# Binding a charged surface of acyl carrier protein with an antibody Fv

This site on the acyl carrier protein of Thermonema mixes acidic and basic side chains with exposed backbone. Water solvates such groups well, so a binder must compensate for the water it displaces. Every statement about binding here, structures and outcomes alike, comes from computation rather than experiment.

Target sequence: MDEILQKLRDILSEKLGIQPSLVVPEAHLVKDLGIDSLDYIEIIMELEQVYNISIPETDSEHFRTVEDVMLYVYDKELKKTA

Starting Fv: VH: EVQLVESGGGLIQPGGSLRLSCVVSGFNIDGHQLSWIRQAPGKGLEWVSVIYSPRRIRYADSVKGRFTISRDSSQNTLYLQMNSLRAEDTAVYYCARMAGDEHAWGQGTLVTVSS VL: DIQMTQSPSPLSASVGDRVTITCQASQDIGDDLNWYQQKPGKAPKLLIHDATNLQAGVPSRFSGSGSGTDFTFTISSLQPEDIATYYCQQDYSFPWTFGGGTKVEIK

Predicted structure:
């Protein structure tokens, strides 16, 4: 979980210029971090590449907070080892 | 205690420029998103701009290209530079933190654009 | 842009009345809706965030409900100090937009 959070901070800072200190689990992607639909696509693509996973739109459309993304990635990583 | 204090409002002619300041105490502005919201006299609320970081800024379409939001971390101060002012920009301007359940608003500063 | 339509506006009620204000979004915004109270000459004050969550220190007579496109703000028993204008606001997507406001008056 903490490793996933740090990776998200790195992605958001490098790709979108978002201050790492704003990226906390309870932060809302849109209202707290200012992410728009194009930013969102770029984040999803980067996560797919970094973790070598598929994140279909039907799953990603439900992400609202940083924690939502963290939990999704965590669950996908668990399924790889199961 | 969290406090936001706006200043810099006044009377200006159409086409003029004005810079609003919002001095913040009780928290460090670098760790928070900050917004400008305006309210024309007797009218409702309109969101104007938000800054999350120097590279993450949003504007309402009505002010894009004319207004610039910025901050000075050393003075813990938020700014709104307003250029090419129009009569419809007449409003009380509030600075606010509008994050989750931790909202804080200033008292507002009046900008009147009139010939 | 997401339009927020409030009704009624204005609203007159007696002390002790149940007051209901509705807010309709032009598209599904989930629960990303806030309710503000604004008294004359003052800045808005957040009462309810995320449609239903009461801010700390806000009296329990205030409540919010709804999700998607239809939202309701209720004052269970109107008090004299509740005279104000109430605004809904969506923070689902930019630009953030407010309802037109509902001025609540004592008759």
């Amino acid at each position: 979980m903490d490793e996933i959070l740090q990776k998200l901070r790195d992605i958001l800072s490098e790709k979108l210029g978002i201050q790492p200190s704003l990226v906390v689990p309870e932060a809302h992607l849109v209202k707290d971090l200012g992410i728009d639909s194009l930013d969102y696509i770029e984040i999803i693509m980067e996560l797919e590449q970094v973790y070598n996973i598929s994140i279909p739109e039907t799953d990603s459309e439900h992400f609202r907070t940083v924690e939502d993304v963290m939990l999704y990635v965590y669950d996908k990583e668990l399924k790889k080892t199961a | 205690e969290v406090q936001l204090v706006e200043s810099g409002g006044g009377l200006i002619q159409p086409g003029g420029s004005l810079r609003l300041s919002c001095v913040v105490s009780g928290f460090n502005i670098d760790g928070h998103q900050l917004s400008w919201i305006r309210q024309a006299p007797g009218k409702g609320l309109e969101w104007v701009s938000v800054i999350y970081s120097p590279r993450r800024i949003r504007y309402a379409d009505s002010v894009k290209g004319r207004f610039t939001i910025s901050r000075d971390s050393s003075q813990n101060t938020l700014y709104l530079q307003m250029n090419s002012l129009r009569a419809e920009d007449t409003a009380v301007y509030y600075c606010a933190r509008m994050a989750g359940d931790e909202h804080a608003w200033g008292q507002g500063t009046l900008v009147t654009v009139s010939s | 842009d997401i339009q927020m339509t409030q009704s009624p506006s204005p609203l007159s009620a007696s002390v002790g009345d149940r007051v209901t204000i509705t807010c309709q979004a032009s598209q599904d915004i989930g629960d990303d809706l806030n309710w503000y109270q604004q008294k004359p000459g003052k800045a808005p004050k957040l009462l309810i965030h995320d449609a239903t969550n009461l801010q700390a220190g806000v009296p329990s007579r205030f409540s919010g409900s709804g999700s998607g496109t239809d939202f309701t703000f209720t004052i269970s028993s109107l008090q004299p100090e509740d005279i104000a204008t109430y605004y809904c606001q969506q923070d689902y997507s930019f630009p953030w937009t407010f309802g037109g406001g509902t001025k609540v008056e004592i008759k």

HC and LC mark the antibody's heavy and light chains. Numbering runs sequentially along each chain and follows no antibody scheme.

In the starting model, LC D32, D50 and D91 form salt bridges with target K31, and LC W96 lies against it. HC Q33 and the CDR-H2 residues Y52, S53, R56 and R58 hydrogen-bond to the target backbone, while HC R56 and R58 also pair with target D39 and D36, respectively. Each mutant is made from the best design so far, called the parent sequence, and compared with it.

## 1. HC G31S/G100S

HC G31 grazes target S21 and L22, and HC G100 just reaches target D32. Predicted affinity is about unchanged, so the parent sequence stays. HC S100 hydrogen-bonds to target D32 through both backbone and side chain, while HC S31 only brushes target L22. The new bonds may do little more than repay the cost of displacing water.

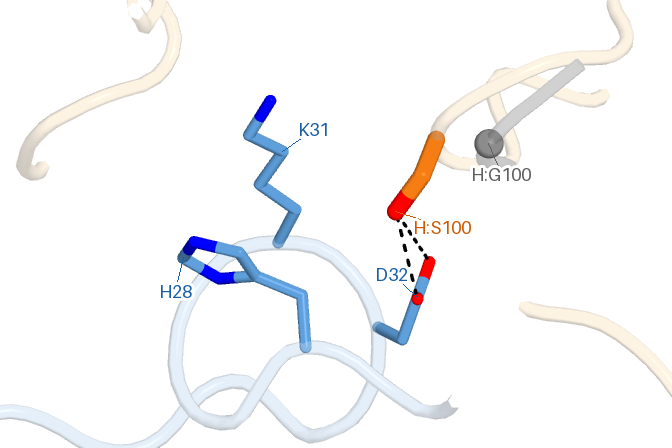
HC G100S with target H28, K31 and D32, showing the old residue in gray, the new in orange and the target's residues in blue. Dashes in these pictures mark polar contacts in a single prediction; the discussion ignores those that don't recur across predictions.

## 2. LC D32S/D91I

Both aspartates pair with target K31, and LC D32 also pairs with target R64. The mutant is predicted to destabilize the complex and is dropped. It has no reliable modelled pose, but removing these salt bridges without adequate replacement is a plausible cause.

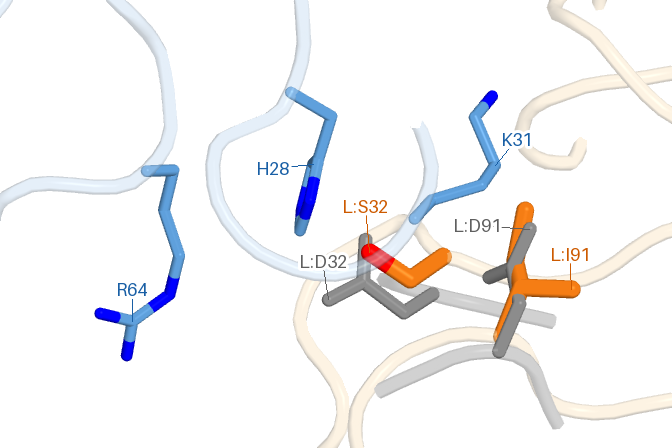
LC D32S/D91I beside target H28, K31 and R64.

## 3. LC D50S/F94L

LC D50 forms a salt bridge with target K31, while LC F94 lightly touches target V30 and G34. This pair comes out behind in the prediction. Its placement is uncertain, and either the lost charge or the lost ring could be responsible.

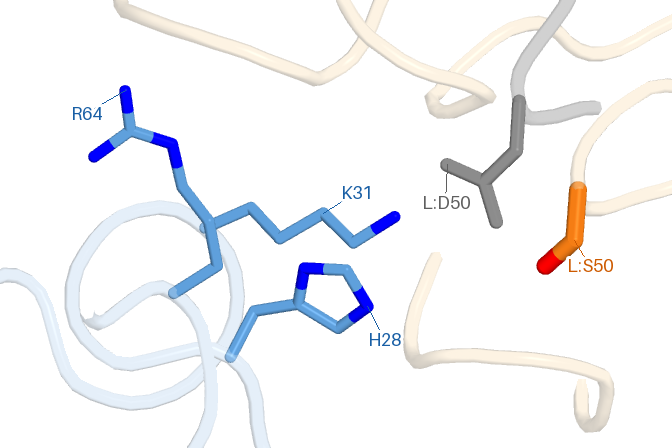
LC D50S with target H28, K31 and R64.

## 4. HC R55Y / LC D32M

HC R55 rests against target G17, and LC D32 bridges target K31 and R64. Predicted affinity falls, and the new contacts cannot be assigned. Methionine cannot form the aspartate's ion pairs, which may explain the fall, though the tyrosine could contribute.

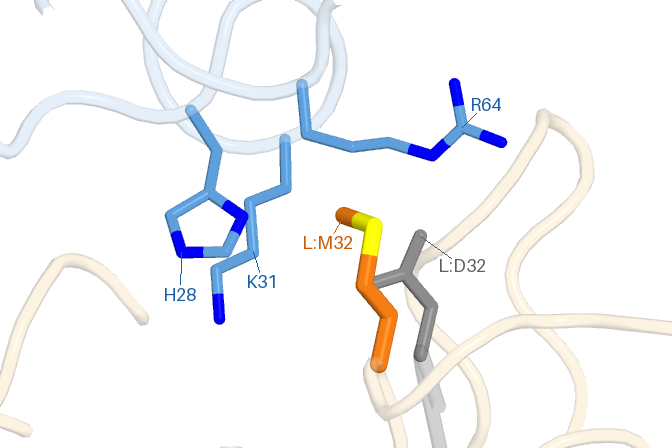
LC D32M near target H28, K31 and R64.

## 5. HC Y52G/R58F

HC Y52 lies along target K31 through G34 and hydrogen-bonds to the backbone of V30 and K31. HC R58 bonds to the backbone of target G34 and pairs with D36. The mutations are predicted to destabilize the complex, and no dependable pose emerges. Glycine removes the ring and hydroxyl, and phenylalanine lacks arginine's charge and donors, so both changes may be costly.

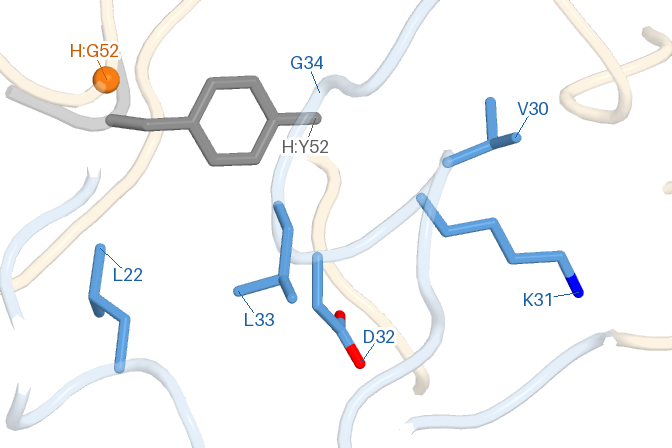
HC Y52G with target L22 and V30 through G34.

## 6. HC G31D/A99M

HC G31 sits at the fringe of target S21 and L22, and HC A99 makes slight contact with target D32. The mutant comes out about level in the prediction and is not kept. HC D31 hydrogen-bonds to target S21, and HC M99 leans on target L22 and D32. The contacts do not explain why no gain follows.

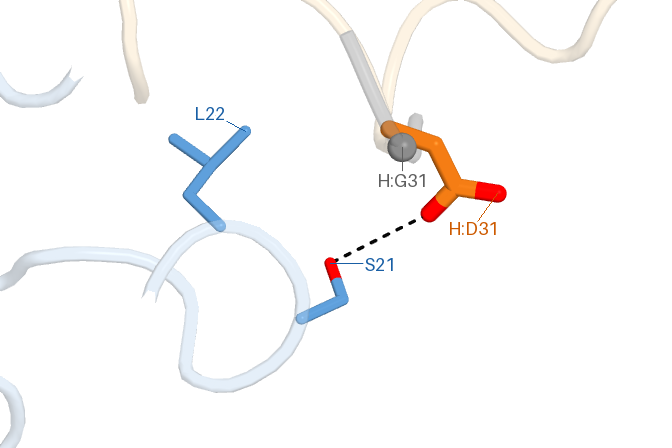
HC G31D beside target S21 and L22.

## 7. HC Y52N / LC F94Q

HC Y52 covers the target stretch from V30 to G34, whose ends LC F94 skims. With amides replacing both rings, predicted affinity falls. The binding geometry is unresolved; amides can hydrogen-bond, but probably cannot replace the broad aromatic surfaces.

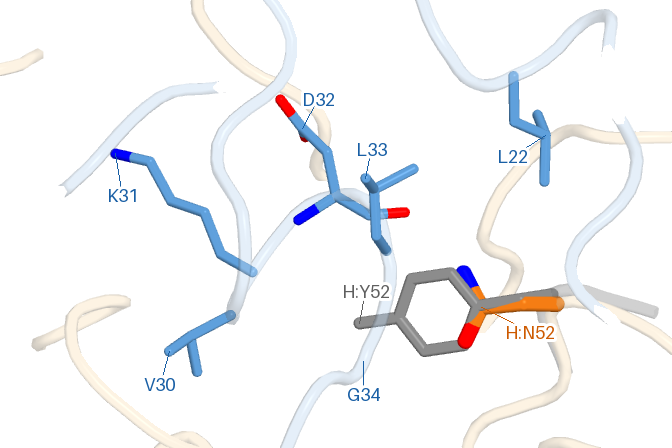
HC Y52N overlaid on the parent pose, with target L22 and V30 through G34.

## 8. HC Y52L/A99K

HC Y52 supplies both packing and backbone hydrogen bonds, whereas HC A99 hardly reaches target D32. The prediction puts this mutant behind the parent sequence, without a trustworthy pose. Leucine is hydrophobic but lacks tyrosine's reach and hydroxyl, which may matter, although the lysine's effect cannot be separated.

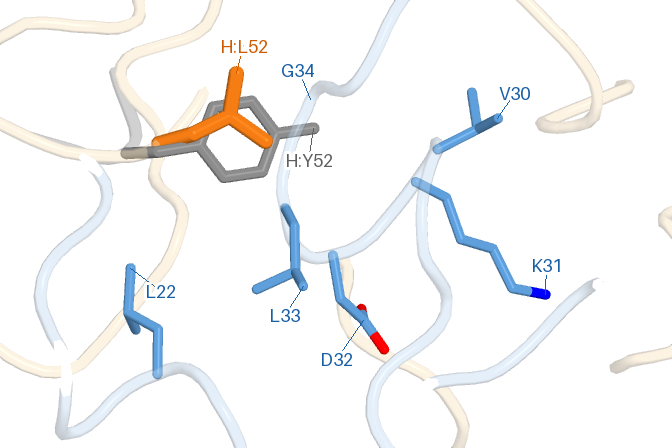
HC Y52L overlaid on the parent pose, beside target L22 and V30 through G34.

## 9. HC R55K / LC F94Y

HC R55 contacts target G17, and LC F94 brushes target V30 and G34. These conservative mutations are predicted to destabilize the complex. The new pose is uncertain, and the old contacts offer no clear explanation.

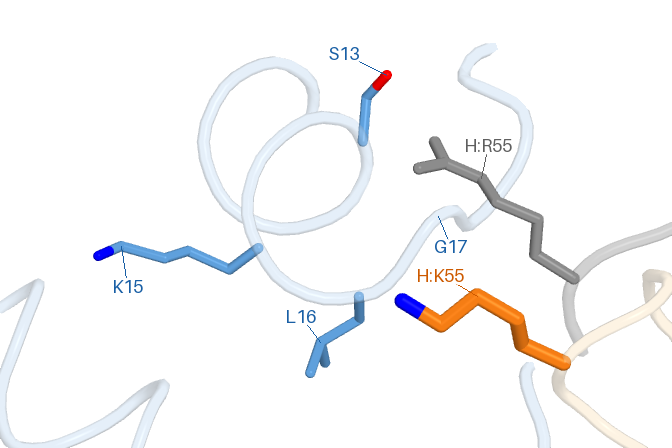
HC R55K with target S13, K15, L16 and G17.

## 10. HC Y52W / LC D32A

HC Y52 bonds to the backbone of target V30 and K31, and LC D32 pairs with target K31 and R64. Predicted affinity falls, with no settled geometry to inspect. The larger indole may fit poorly in place of the phenol, and alanine gives up the salt bridges.

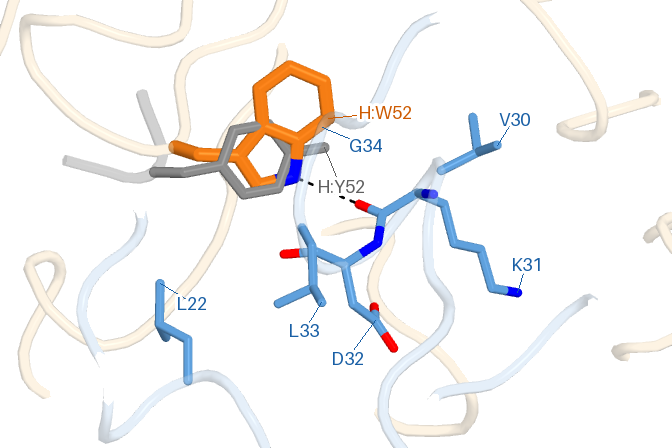
HC Y52W near target L22 and V30 through G34.

## 11. LC D32W/D91I

LC D32 pairs with target K31 and R64, while LC D91 both touches and pairs with K31. The mutant comes out behind in the prediction and cannot be placed with confidence. As in mutant 2, the replacements apparently fail to make up for the aspartates, whether LC position 32 is small or bulky.

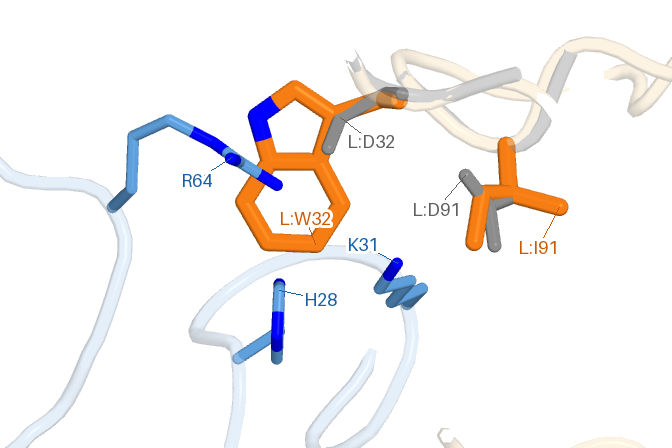
LC D32W/D91I overlaid on the parent pose, with target H28, K31 and R64.

## 12. LC D31E/D32L

LC D31 has no persistent target contact, unlike LC D32 with its bridges to target K31 and R64. The pair is predicted to destabilize the complex, leaving the pose uncertain. Every mutant lacking LC D32 has fared worse, which suggests that this aspartate matters, though it is never changed alone.

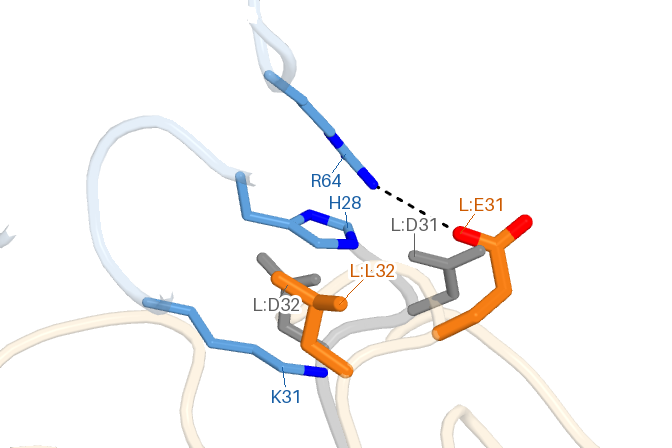
LC D31E/D32L beside target H28, K31 and R64.

## 13. HC R55S/G100S

HC R55 lies against target G17, and HC G100 grazes target D32. Predicted affinity rises, and this mutant becomes the parent sequence. HC S55 makes no lasting contact, while HC S100 again hydrogen-bonds to target D32. HC R56 loses its packing against target L16 and gains a bond to the L33 backbone.

Because HC G100S gives no net gain alongside G31S, the serine at 100 cannot simply take the credit. A small residue at HC 55 may let CDR-H2 settle differently, as the larger tyrosine and lysine might not.

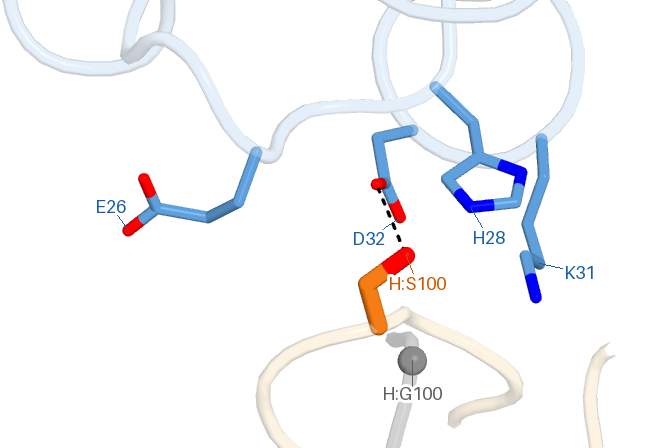
HC G100S with target E26, H28, K31 and D32.

## 14. LC D31Y/W96F

LC D31 makes no consistent contact, and LC W96 rests on target K31. The mutant comes out ahead in the prediction, so both mutations are carried forward. LC F96 touches target V30 as well as K31, and LC D50 gains a salt bridge to target R64. LC Y31 still has no steady partner. A better fit of the smaller ring at 96 is plausible, but the tyrosine could act indirectly.

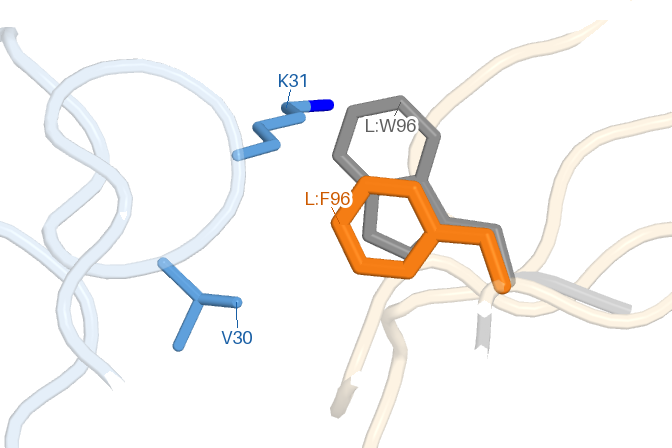
LC W96F beside target V30 and K31.

## 15. HC D30L/S100D

HC D30 just reaches target Q19, and HC S100 hydrogen-bonds to target D32. Predicted affinity falls, and the parent sequence is retained. HC D100 trades those bonds for a salt bridge to target K31, and the HC L30 backbone bonds to target Q19. HC Q33, Y52 and S53 also gain contacts, with target D32, L22 and G17, respectively. Losing the serine's bonds and placing a carboxylate near target D32 may outweigh these additions.

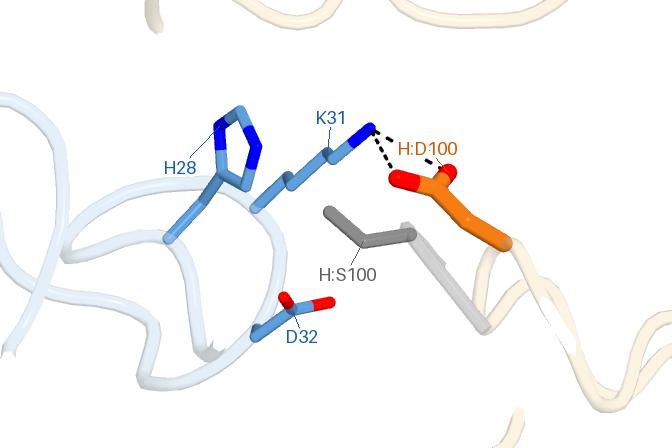
HC S100D with target H28, K31 and D32.

## 16. HC R58Q/S100N

In this parent sequence, HC R58 pairs with target D36 and D39 and bonds to the G34 backbone, while HC S100 engages target D32. The mutations are predicted to destabilize the complex and are discarded. HC Q58 only skims target D36, and HC N100 hydrogen-bonds to target K31, which loses its bridge to LC D50. A new backbone bond from HC D30 to target Q19 apparently cannot offset the lost contacts with the target's aspartates.

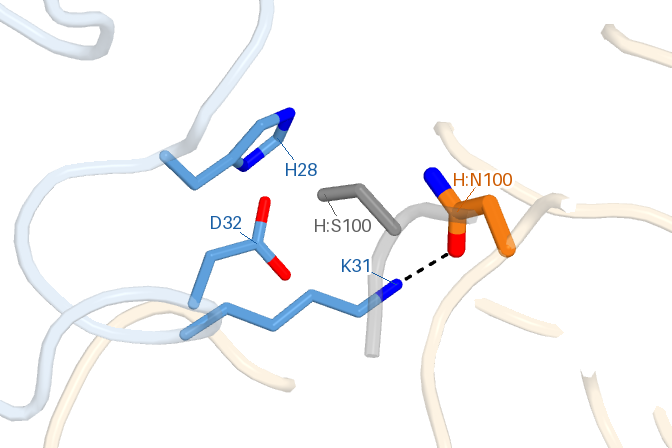
HC S100N near target H28, K31 and D32.

## 17. LC G30I/D91Y

LC G30 has no regular target contact, and LC D91 lies against target K31 in a salt bridge. Predicted affinity rises sharply, and both mutations are kept. LC Y91 packs against target H28 and K31. LC I30 and Y31 both meet target R64, which also hydrogen-bonds to the LC Y92 backbone. LC D32 gains contact with target H28, while LC D50 loses its bridges to target K31 and R64.

Close packing around these basic residues seems to be worth more than the lost ion pairs. A flat ring at LC 91 may cover H28 and K31 better than isoleucine can, but neither mutation is tested alone.

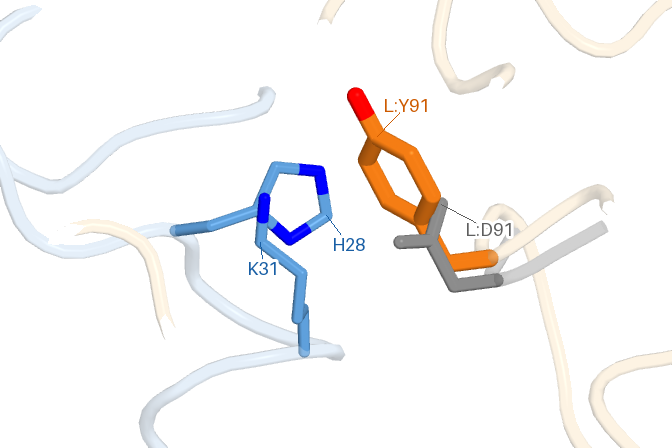
LC D91Y beside target H28 and K31.

## The resulting design

Mutant 17 is the overall best, far ahead of the start in the prediction and with a confidently modelled interface. It carries HC R55S/G100S and LC G30I/D31Y/D91Y/W96F.

Final Fv: VH: EVQLVESGGGLIQPGGSLRLSCVVSGFNIDGHQLSWIRQAPGKGLEWVSVIYSPSRIRYADSVKGRFTISRDSSQNTLYLQMNSLRAEDTAVYYCARMASDEHAWGQGTLVTVSS VL: DIQMTQSPSPLSASVGDRVTITCQASQDIIYDLNWYQQKPGKAPKLLIHDATNLQAGVPSRFSGSGSGTDFTFTISSLQPEDIATYYCQQYYSFPFTFGGGTKVEIK

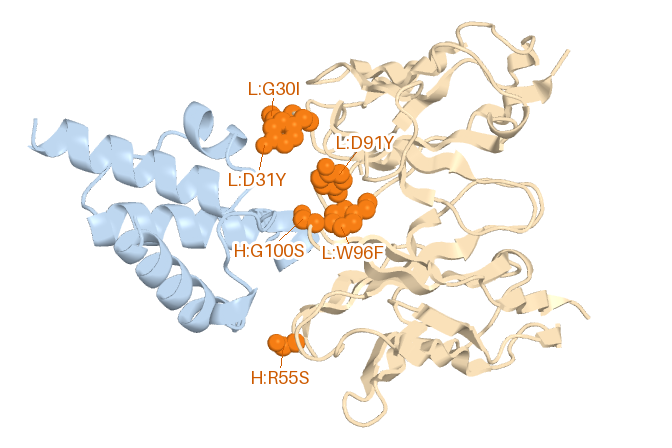
The whole final complex, with the target pale blue, the binder pale orange and side chains that differ from the start as orange spheres.

## What this target wants from a binder

All mutations come in pairs, so preferences at single positions are inferences. On the heavy chain, the predictions favor hydrogen bonds to the target backbone from V30 to G34, supplied by HC Q33, Y52, R56 and R58. Tyrosine at HC 52 combines that bonding with broad packing, and arginine at HC 58 complements target D36 and D39. Serine at HC 100, bonded to target D32, is favored together with serine at HC 55.

On the light chain, the predictions favor aromatic and aliphatic packing around the target's basic residues. LC Y91 and F96 flank target K31, LC I30, Y31 and Y92 surround target R64, and LC F94 covers target V30 and G34. Aspartate remains preferred at LC 32, where it pairs with target R64 and hydrogen-bonds to H28.

The predictions argue against replacing HC Y52, HC R58, LC D32 or LC F94, and against aspartate or asparagine at HC 100. Extra contacts from HC 31 and 99 bring no evident gain. Nor does every target charge need an opposite charge: the design with the best predicted affinity holds target K31 through packing and backbone hydrogen bonds, without a salt bridge.